# A nanobody against a Halobacteriales nucleotidyltransferase domain protein

The target is a polymerase beta nucleotidyltransferase domain-containing protein from unclassified Halobacteriales.

Target sequence: MPTMIAADADTPVDTEAVRSVLCDHPVEFAVLFGSAARGEFHGESDVDVGVVFESFRTVRAYRTAREELIADLMSATGRNEIDLVDLDDAEPSVARHALSDAVVLLGDTARLSDLRDRYRVDENDSEFRTRLDRALERAGS

Starting nanobody, numbered sequentially along the chain: EVQLVESGGGLVQTGDSLRLSCAASGSTSGIRLMAWFRQAPGKQRELVARVYTSGHESYADFAKVRFTISRDTAKQTVYLQMSSLRPEDTAVYYCAVRKFGEYYWGQGTQVTVSS

Co-folded model of the target and the binder:
């Protein structure tokens, strides 16, 4: 729909349209994140979607499914740029960002908690190793 | 606008195999998946299996072992191979396609499994 009059200015992402697209694809779980999820979305902002795909037998099938989903999301939102994050295969910092203020679009909301736990930084382990390394460096100098 | 023609249903005995076919014709652009559903008497319609344009297949838990979905892309046809049939598989089986977020349904084909 070419909503040329007001769509880009203050129009939020049509989450029902996005959800409908997601149901056409082999997606088990999906979230909206970024500016759209925070209500800060503007006409030039990317639409940021995090997904968990069903398991694929081949890289070709995965790549095709990903490309088709992106194309359909572009069509449904009217955007040329879709930021699609695979929550099962993302760099941890990217996944944590996608999950921080996420709005669930599809799937069990308990999955959101499980994913957040999976990508949580263990501050105690990380900070301990950093302090130990620094202490060892100082002792050796 | 999209037309779905199912075939292959019938009366069979416990332990038999049966292959259902569904051809899609007419306005087929925008189809992302084809699927089989079933509805037993007094029950809600339930998904059996689906196959996506990517070639990815997914199955309901009850179907994972005994049923296989497949697709002939050139003919826009989907098949359901059913093995080791049981009386509880008795149902009307419906072919469906999903196009632009909506399901489109065939007329259904009866499968009856006698003990």
């Amino acid at each position: 729909m070419p909503t040329m009059i007001a769509a880009d200015a203050d129009t939020p992402v049509d989450t029902e349209a996005v959800r409908s697209v997601l149901c056409d694809h082999p997606v088990e779980f999906a979230v909206l994140f970024g500016s759209a999820a925070r209500g800060e979305f503007h006409g030039e902002s990317d639409v940021d979607v995090g997904v968990v795909f069903e398991s694929f037998r081949t890289v070709r099938a995965y790549r095709t499914a990903r490309e088709e989903l992106i194309a359909d999301l572009m069509s449904a939102t009217g955007r040329n740029e879709i930021d699609l994050v695979d929550l099962d295969d993302a760099e941890p910092s990217v996944a944590r960002h996608a999950l921080s203020d996420a709005v669930v679009l599809l799937g069990d909301t308990a999955r959101l908690s499980d994913l957040r736990d999976r990508y949580r930084v263990d501050e105690n382990d990380s900070e301990f190793r950093t302090r130990l390394d620094r202490a060892l460096e100082r002792a050796g100098s | 606008e999209v037309q779905l023609v199912e075939s292959g249903g019938g009366l069979v005995q416990t332990g038999d195999s049966l292959r259902l076919s569904c051809a899609a014709s007419g306005s087929t652009s925008g189809i992302r998946l084809m699927a089989w559903f079933r509805q037993a008497p007094g029950k809600q319609r339930e998904l059996v299996a689906r196959v996506y344009t990517s070639g990815h297949e997914s199955y309901a838990d009850f179907a994972k072992v005994r049923f296989t979905i497949s697709r002939d892309t050139a003919k826009q046809t989907v098949y359901l191979q059913m093995s080791s049939l049981r009386p509880e598989d008795t149902a009307v089986y419906y072919c469906a396609v999903r196009k632009f977020g909506e399901y489109y349904w065939g007329q259904g084909t009866q499968v009856t499994v006698s003990s």

All structures here are computed models, and every binding outcome is a prediction drawn from them rather than a measurement.

## CDR1 and CDR2 against the target's helices

The first mutant is S54G in CDR2, where the nanobody's serine rests against T64 and A65 on a target helix. Predicted affinity decreases, and the starting design remains the current lead. The mutant cannot be placed reliably on the target, so there are no new contacts to inspect. Glycine probably gives up a small packing surface while making the loop more flexible.

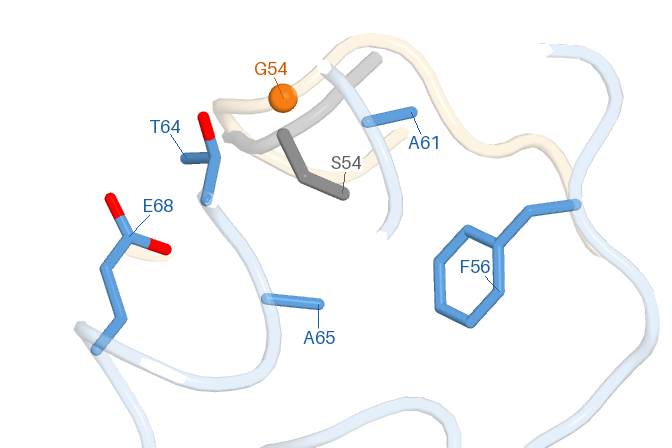
S54G is shown near target T64, A65 and E68, with the old side chain in gray, the new residue in orange and target residues in blue. Dashes in these pictures mark polar contacts in a single prediction; the text follows the consensus of the predictions, so the two can differ.

The next mutant combines L33V in CDR1 with E57G in CDR2. The leucine lies against target D24, while the glutamate has no lasting contact with the target. This pair is predicted to bind worse and is dropped. Neither new residue holds a contact, and the backbone hydrogen bond from nanobody G101 to target D24 disappears. Valine may be too short to reach the aspartate, though the glycine could equally be loosening CDR2.

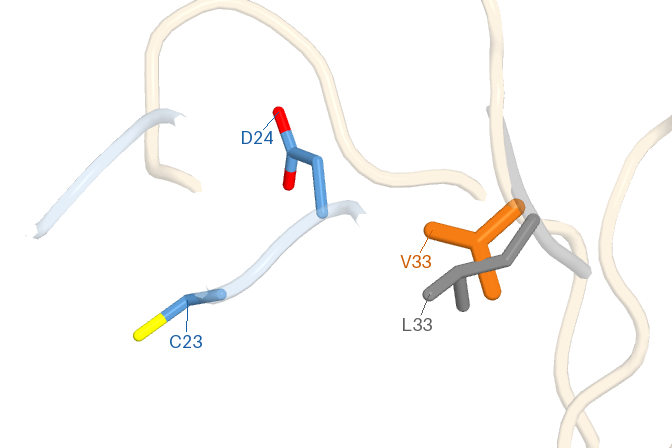
L33V is shown beside target C23 and D24.

T53S removes a methyl group from a CDR2 threonine that hydrogen-bonds to target E68. Predicted binding is stronger, and this mutant becomes the current lead. Serine makes the same hydrogen bond, so the contacts alone do not explain the gain. Perhaps the unbranched side chain presents its hydroxyl to the carboxylate with less strain.

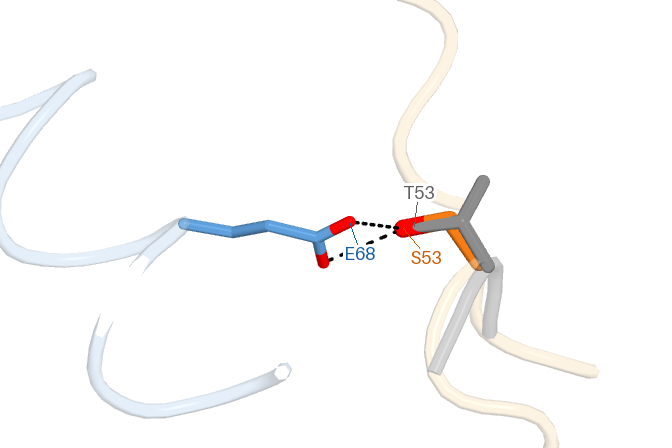
T53S is shown with target E68.

On that background, R32H and H56N are tested together. In CDR1, R32 lies along target D24, H25 and E68 and forms salt bridges with E68 and D72. In CDR2, H56 sits against target P26, E54 and F56 and hydrogen-bonds to E54. Predicted affinity decreases sharply, so neither mutation is kept. No convincing bound arrangement emerges. Histidine lacks arginine's reach and dependable positive charge, and asparagine lacks histidine's ring, so either mutation could be responsible.

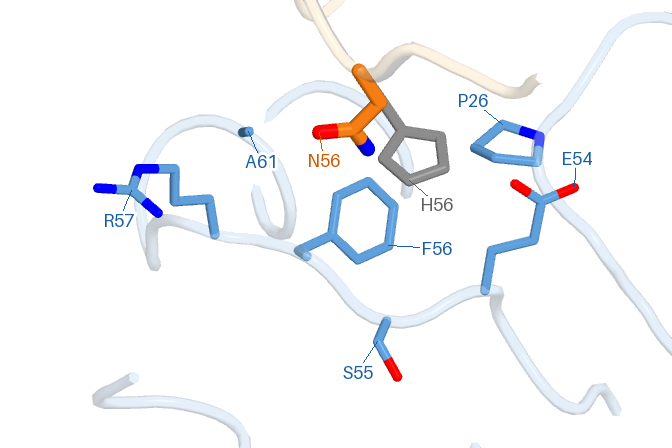
H56N, with the mutant laid onto the earlier design's pose, is shown near target P26, E54, S55 and F56.

## The surface around target D24, H25 and P26

Y52P and S53W change neighboring CDR2 residues. The tyrosine covers target D24, H25 and P26, and the serine supplies the hydrogen bond to target E68. The mutant is predicted to bind far worse, and the current lead stands. With no trustworthy complex to examine, the cause is uncertain: proline removes the aromatic ring and restricts the backbone, while tryptophan puts a bulky group where a small hydroxyl fits.

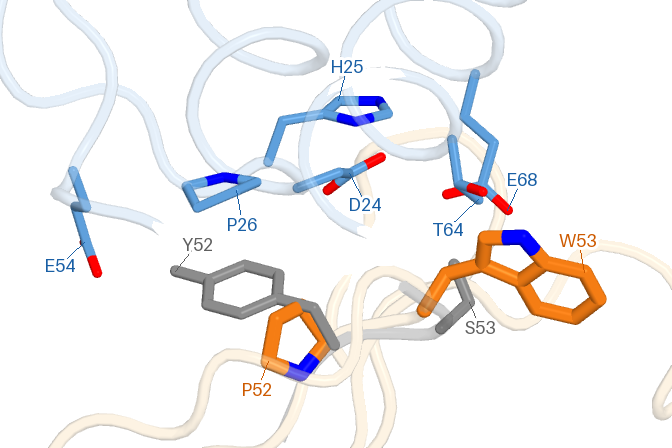
Y52P and S53W are overlaid on the earlier design's pose, near target D24, H25, P26 and E68.

Y52F takes only the hydroxyl from the ring that covers target D24, H25 and P26. Predicted affinity is essentially unchanged, so the current lead retains tyrosine. Phenylalanine touches the same residues, which suggests that the ring does the work and the hydroxyl adds little.

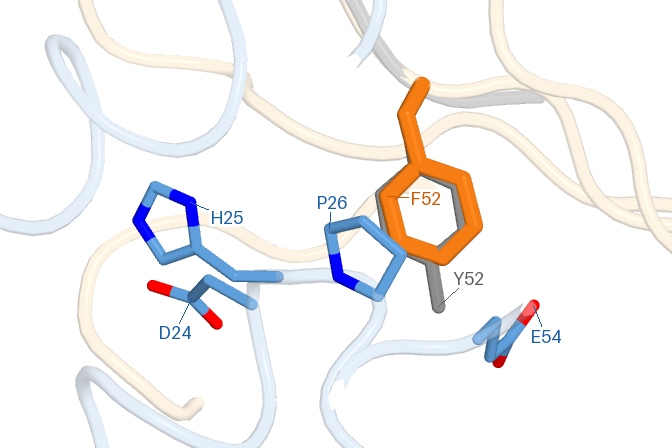
Y52F is shown against target D24, H25, P26 and E54.

Y52I replaces that same tyrosine, over target D24 to P26, with a branched aliphatic side chain. Here predicted binding is much weaker, and the mutation is discarded. The nanobody no longer settles into a well-defined position. Hydrophobicity alone seems insufficient, probably because isoleucine cannot offer the broad, flat face of an aromatic ring.

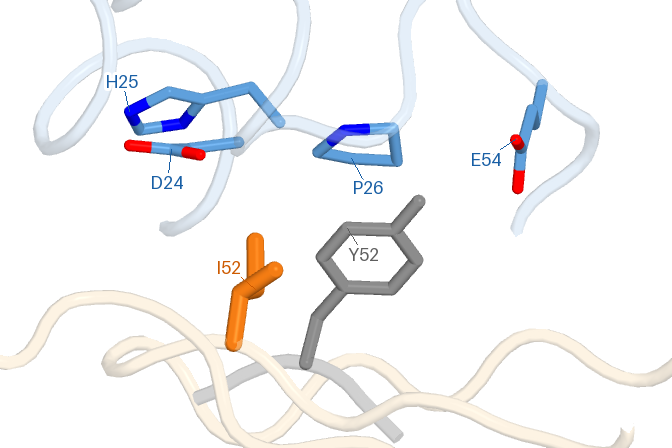
Y52I is shown with target D24, H25, P26 and E54.

Back in CDR1, L33I exchanges the leucine touching target D24 for its isomer. Predicted affinity increases, and the current lead now carries L33I along with T53S. Isoleucine still touches D24 and picks up no new partner. The gain may come from a closer fit, or from branching near the backbone that steadies the loop, but the contacts do not settle this.

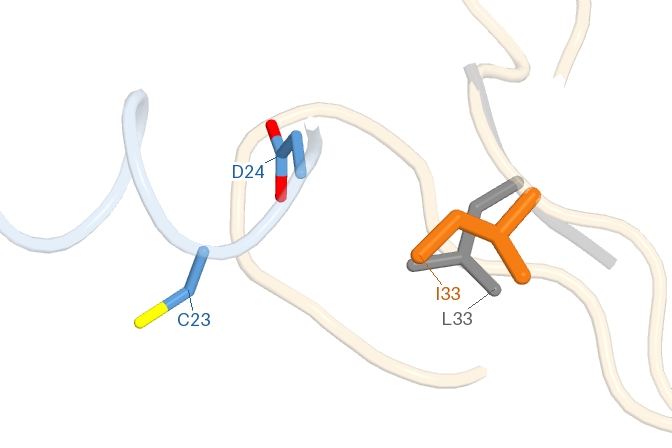
L33I is shown next to target C23 and D24.

Y52G and S54R come as a pair, changing the nanobody's ring over target D24 to P26 and its serine against target T64 and A65. The result is a large decrease in predicted affinity, and both are set aside. The model finds no dependable placement. Losing the ring could account for this, as could crowding an arginine against the helix, and this mutant cannot separate the two.

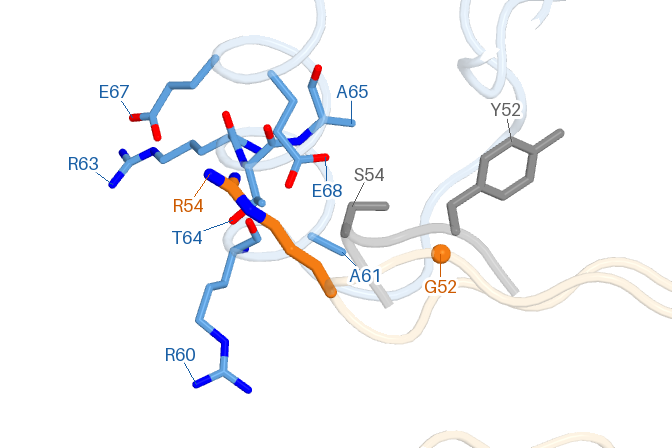
S54R and Y52G are laid onto the earlier design's pose, with target residues including R60, T64, A65 and E68.

Y52F is now tested with I33 in place, the tyrosine still lying across target D24, H25 and P26. The mutant is predicted to bind about as well as the current lead and is not adopted. Phenylalanine keeps H25 and P26, although its contact with D24 lapses in this model. Once more the hydroxyl looks dispensable.

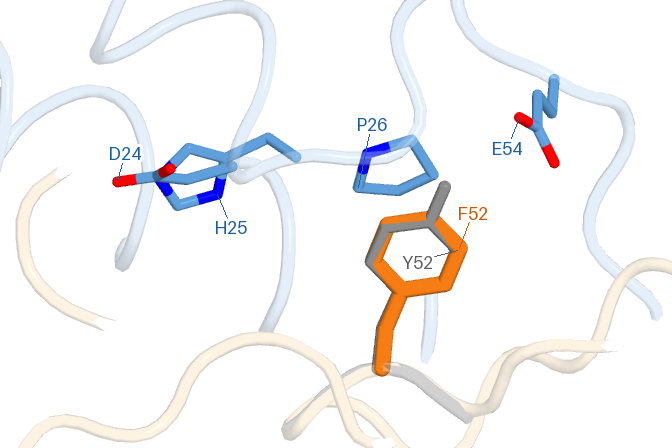
Y52F is shown beside target D24, H25, P26 and E54.

Y52G by itself removes the whole side chain from that same target patch. Predicted binding is far weaker, leaving the current lead as it is. No reliable complex forms in the model. Glycine here is therefore enough to cause a large loss, presumably through missing ring contacts and a looser loop, so its earlier pairing with S54R says little about the arginine.

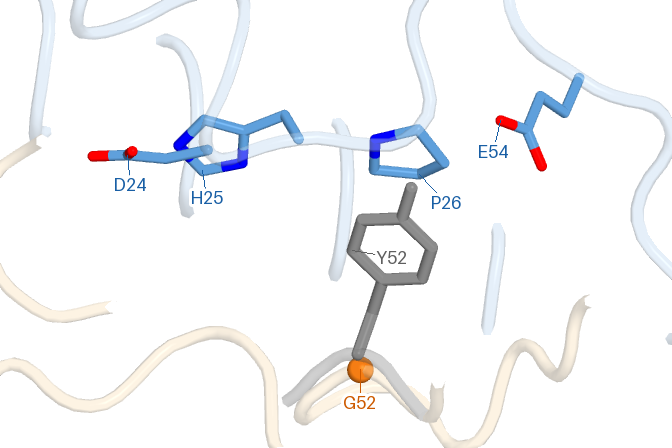
Y52G is superimposed on the earlier design's pose, near target D24, H25, P26 and E54.

## The CDR loops and the target's acidic side chains

R32P replaces the CDR1 arginine that runs past target D24 and H25 and pairs with target E68 and D72. The mutant is predicted to bind worse and is not carried forward. Proline touches only D24, and the salt bridges are gone. Elsewhere, nanobody Y52 gains a hydrogen bond to target E54, but nanobody S54 leaves target T64 and nanobody G101 loses its bond to target D24. The likeliest cause is the loss of a long, positive side chain beside an acidic helix, with proline's backbone constraint possibly contributing.

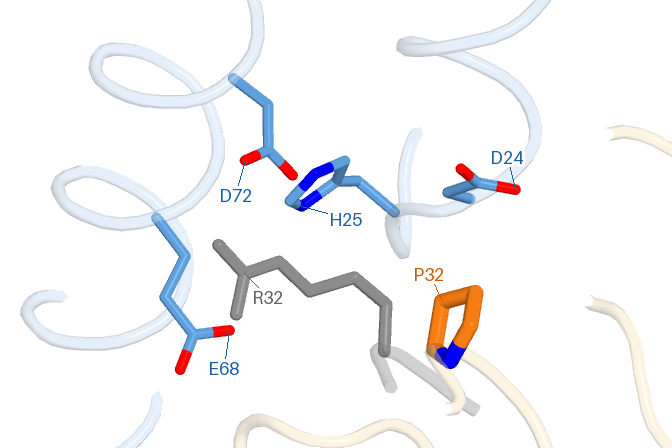
R32P is shown with target D24, H25, E68 and D72.

Another mutant joins Y52F to K99R in CDR3. The tyrosine covers target D24 to P26, whereas the lysine makes no persistent target contact. Predicted affinity increases, and both mutations enter the current lead. F52 keeps the ring contacts, and R99 has no stable partner on the target either. New hydrogen bonds link nanobody S58 to target E54 and nanobody R98 to the backbone of target S20, while the bond from nanobody G101 to target D24 is lost. Since Y52F alone is neutral on this background, the gain probably depends on K99R, alone or together with the phenylalanine. It may act indirectly, by adjusting how CDR3 presents R98.

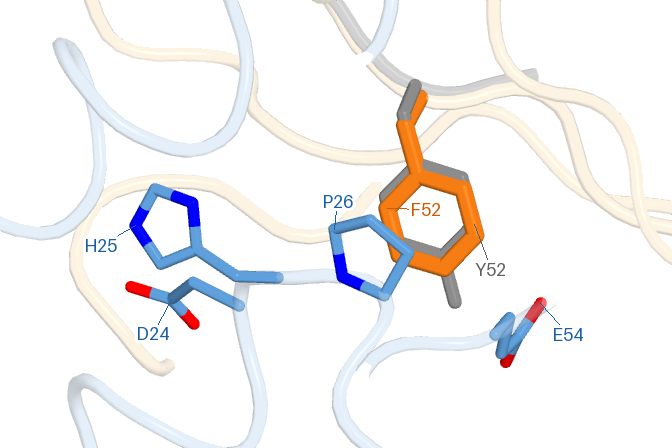
Y52F is shown facing target D24, H25, P26 and E54.

R98N changes the neighboring CDR3 arginine, which rests on target C23 and D24, forms a salt bridge with D24 and bonds to the target's S20 backbone. Predicted binding becomes much weaker, so arginine stays. The asparagine only grazes D24, and the interface rearranges. Nanobody R32 stops packing against target D24, H25 and E68, while hydrogen bonds appear from nanobody R50 to the backbone of target C23 and H25, and from nanobody Y103 to target D24. These evidently do not compensate, suggesting that R98's length and charge help position the whole nanobody.

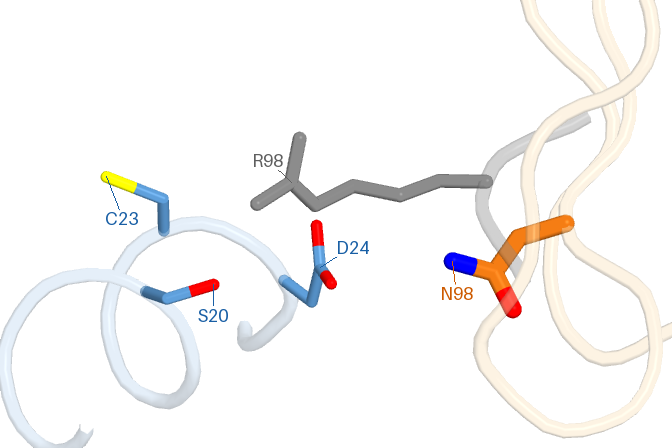
R98N is shown near target S20, C23 and D24.

H56G and R98Y alter CDR2 and CDR3 together. The histidine contacts target P26, E54 and F56, and the arginine engages target S20, C23 and D24. Predicted affinity decreases steeply, and neither mutation is retained. The mutant has no credible docked position. Glycine removes the histidine's packing and hydrogen bonding, and tyrosine cannot form the salt bridge, but the share due to each is unknown.

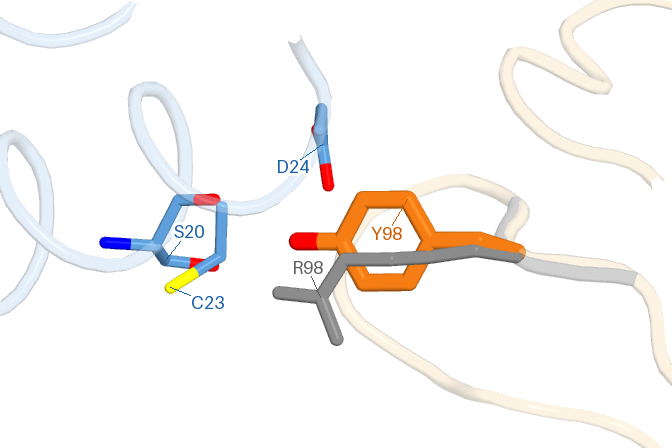
R98Y, with the mutant laid onto the earlier design's pose, is shown beside target S20, C23 and D24.

## The interface as a whole

The best design carries L33I, Y52F, T53S and K99R. It is predicted to bind far better than the starting nanobody, although confidence in its modelled interface is only moderate.

Final sequence: EVQLVESGGGLVQTGDSLRLSCAASGSTSGIRIMAWFRQAPGKQRELVARVFSSGHESYADFAKVRFTISRDTAKQTVYLQMSSLRPEDTAVYYCAVRRFGEYYWGQGTQVTVSS

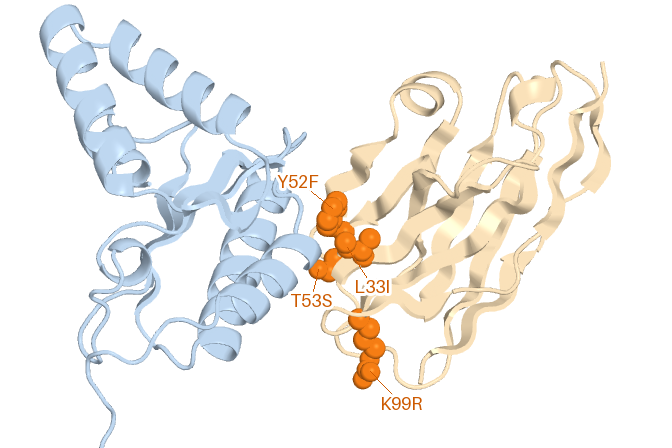
The final complex shows the target in pale blue and the nanobody in pale orange, with side chains that differ from the start as orange spheres.

The predictions favor a binder that meets this target's acidic surface with long, positive side chains. Nanobody R98 pairs with target D24, and nanobody R32 with target E68 and D72. Nanobody R50 also pairs with target E54, though no mutant tests it. Over target D24 to P26, the models call for an aromatic ring at binder position 52, with tyrosine and phenylalanine about equal.

Around these anchors, the favored binder has isoleucine at 33, a small hydroxyl at 53 for target E68, and serine rather than glycine at 54. Arginine at 99 appears to help indirectly. Binder H56 is well placed against target P26, E54 and F56, although it is changed only in double mutants. The changes to avoid are those that remove the ring at 52 or replace the arginines at 32 and 98 with shorter, neutral residues. Every mutant that introduces glycine or proline into these loops is also predicted to bind worse, while all the predicted gains come from conservative substitutions that preserve the main contacts.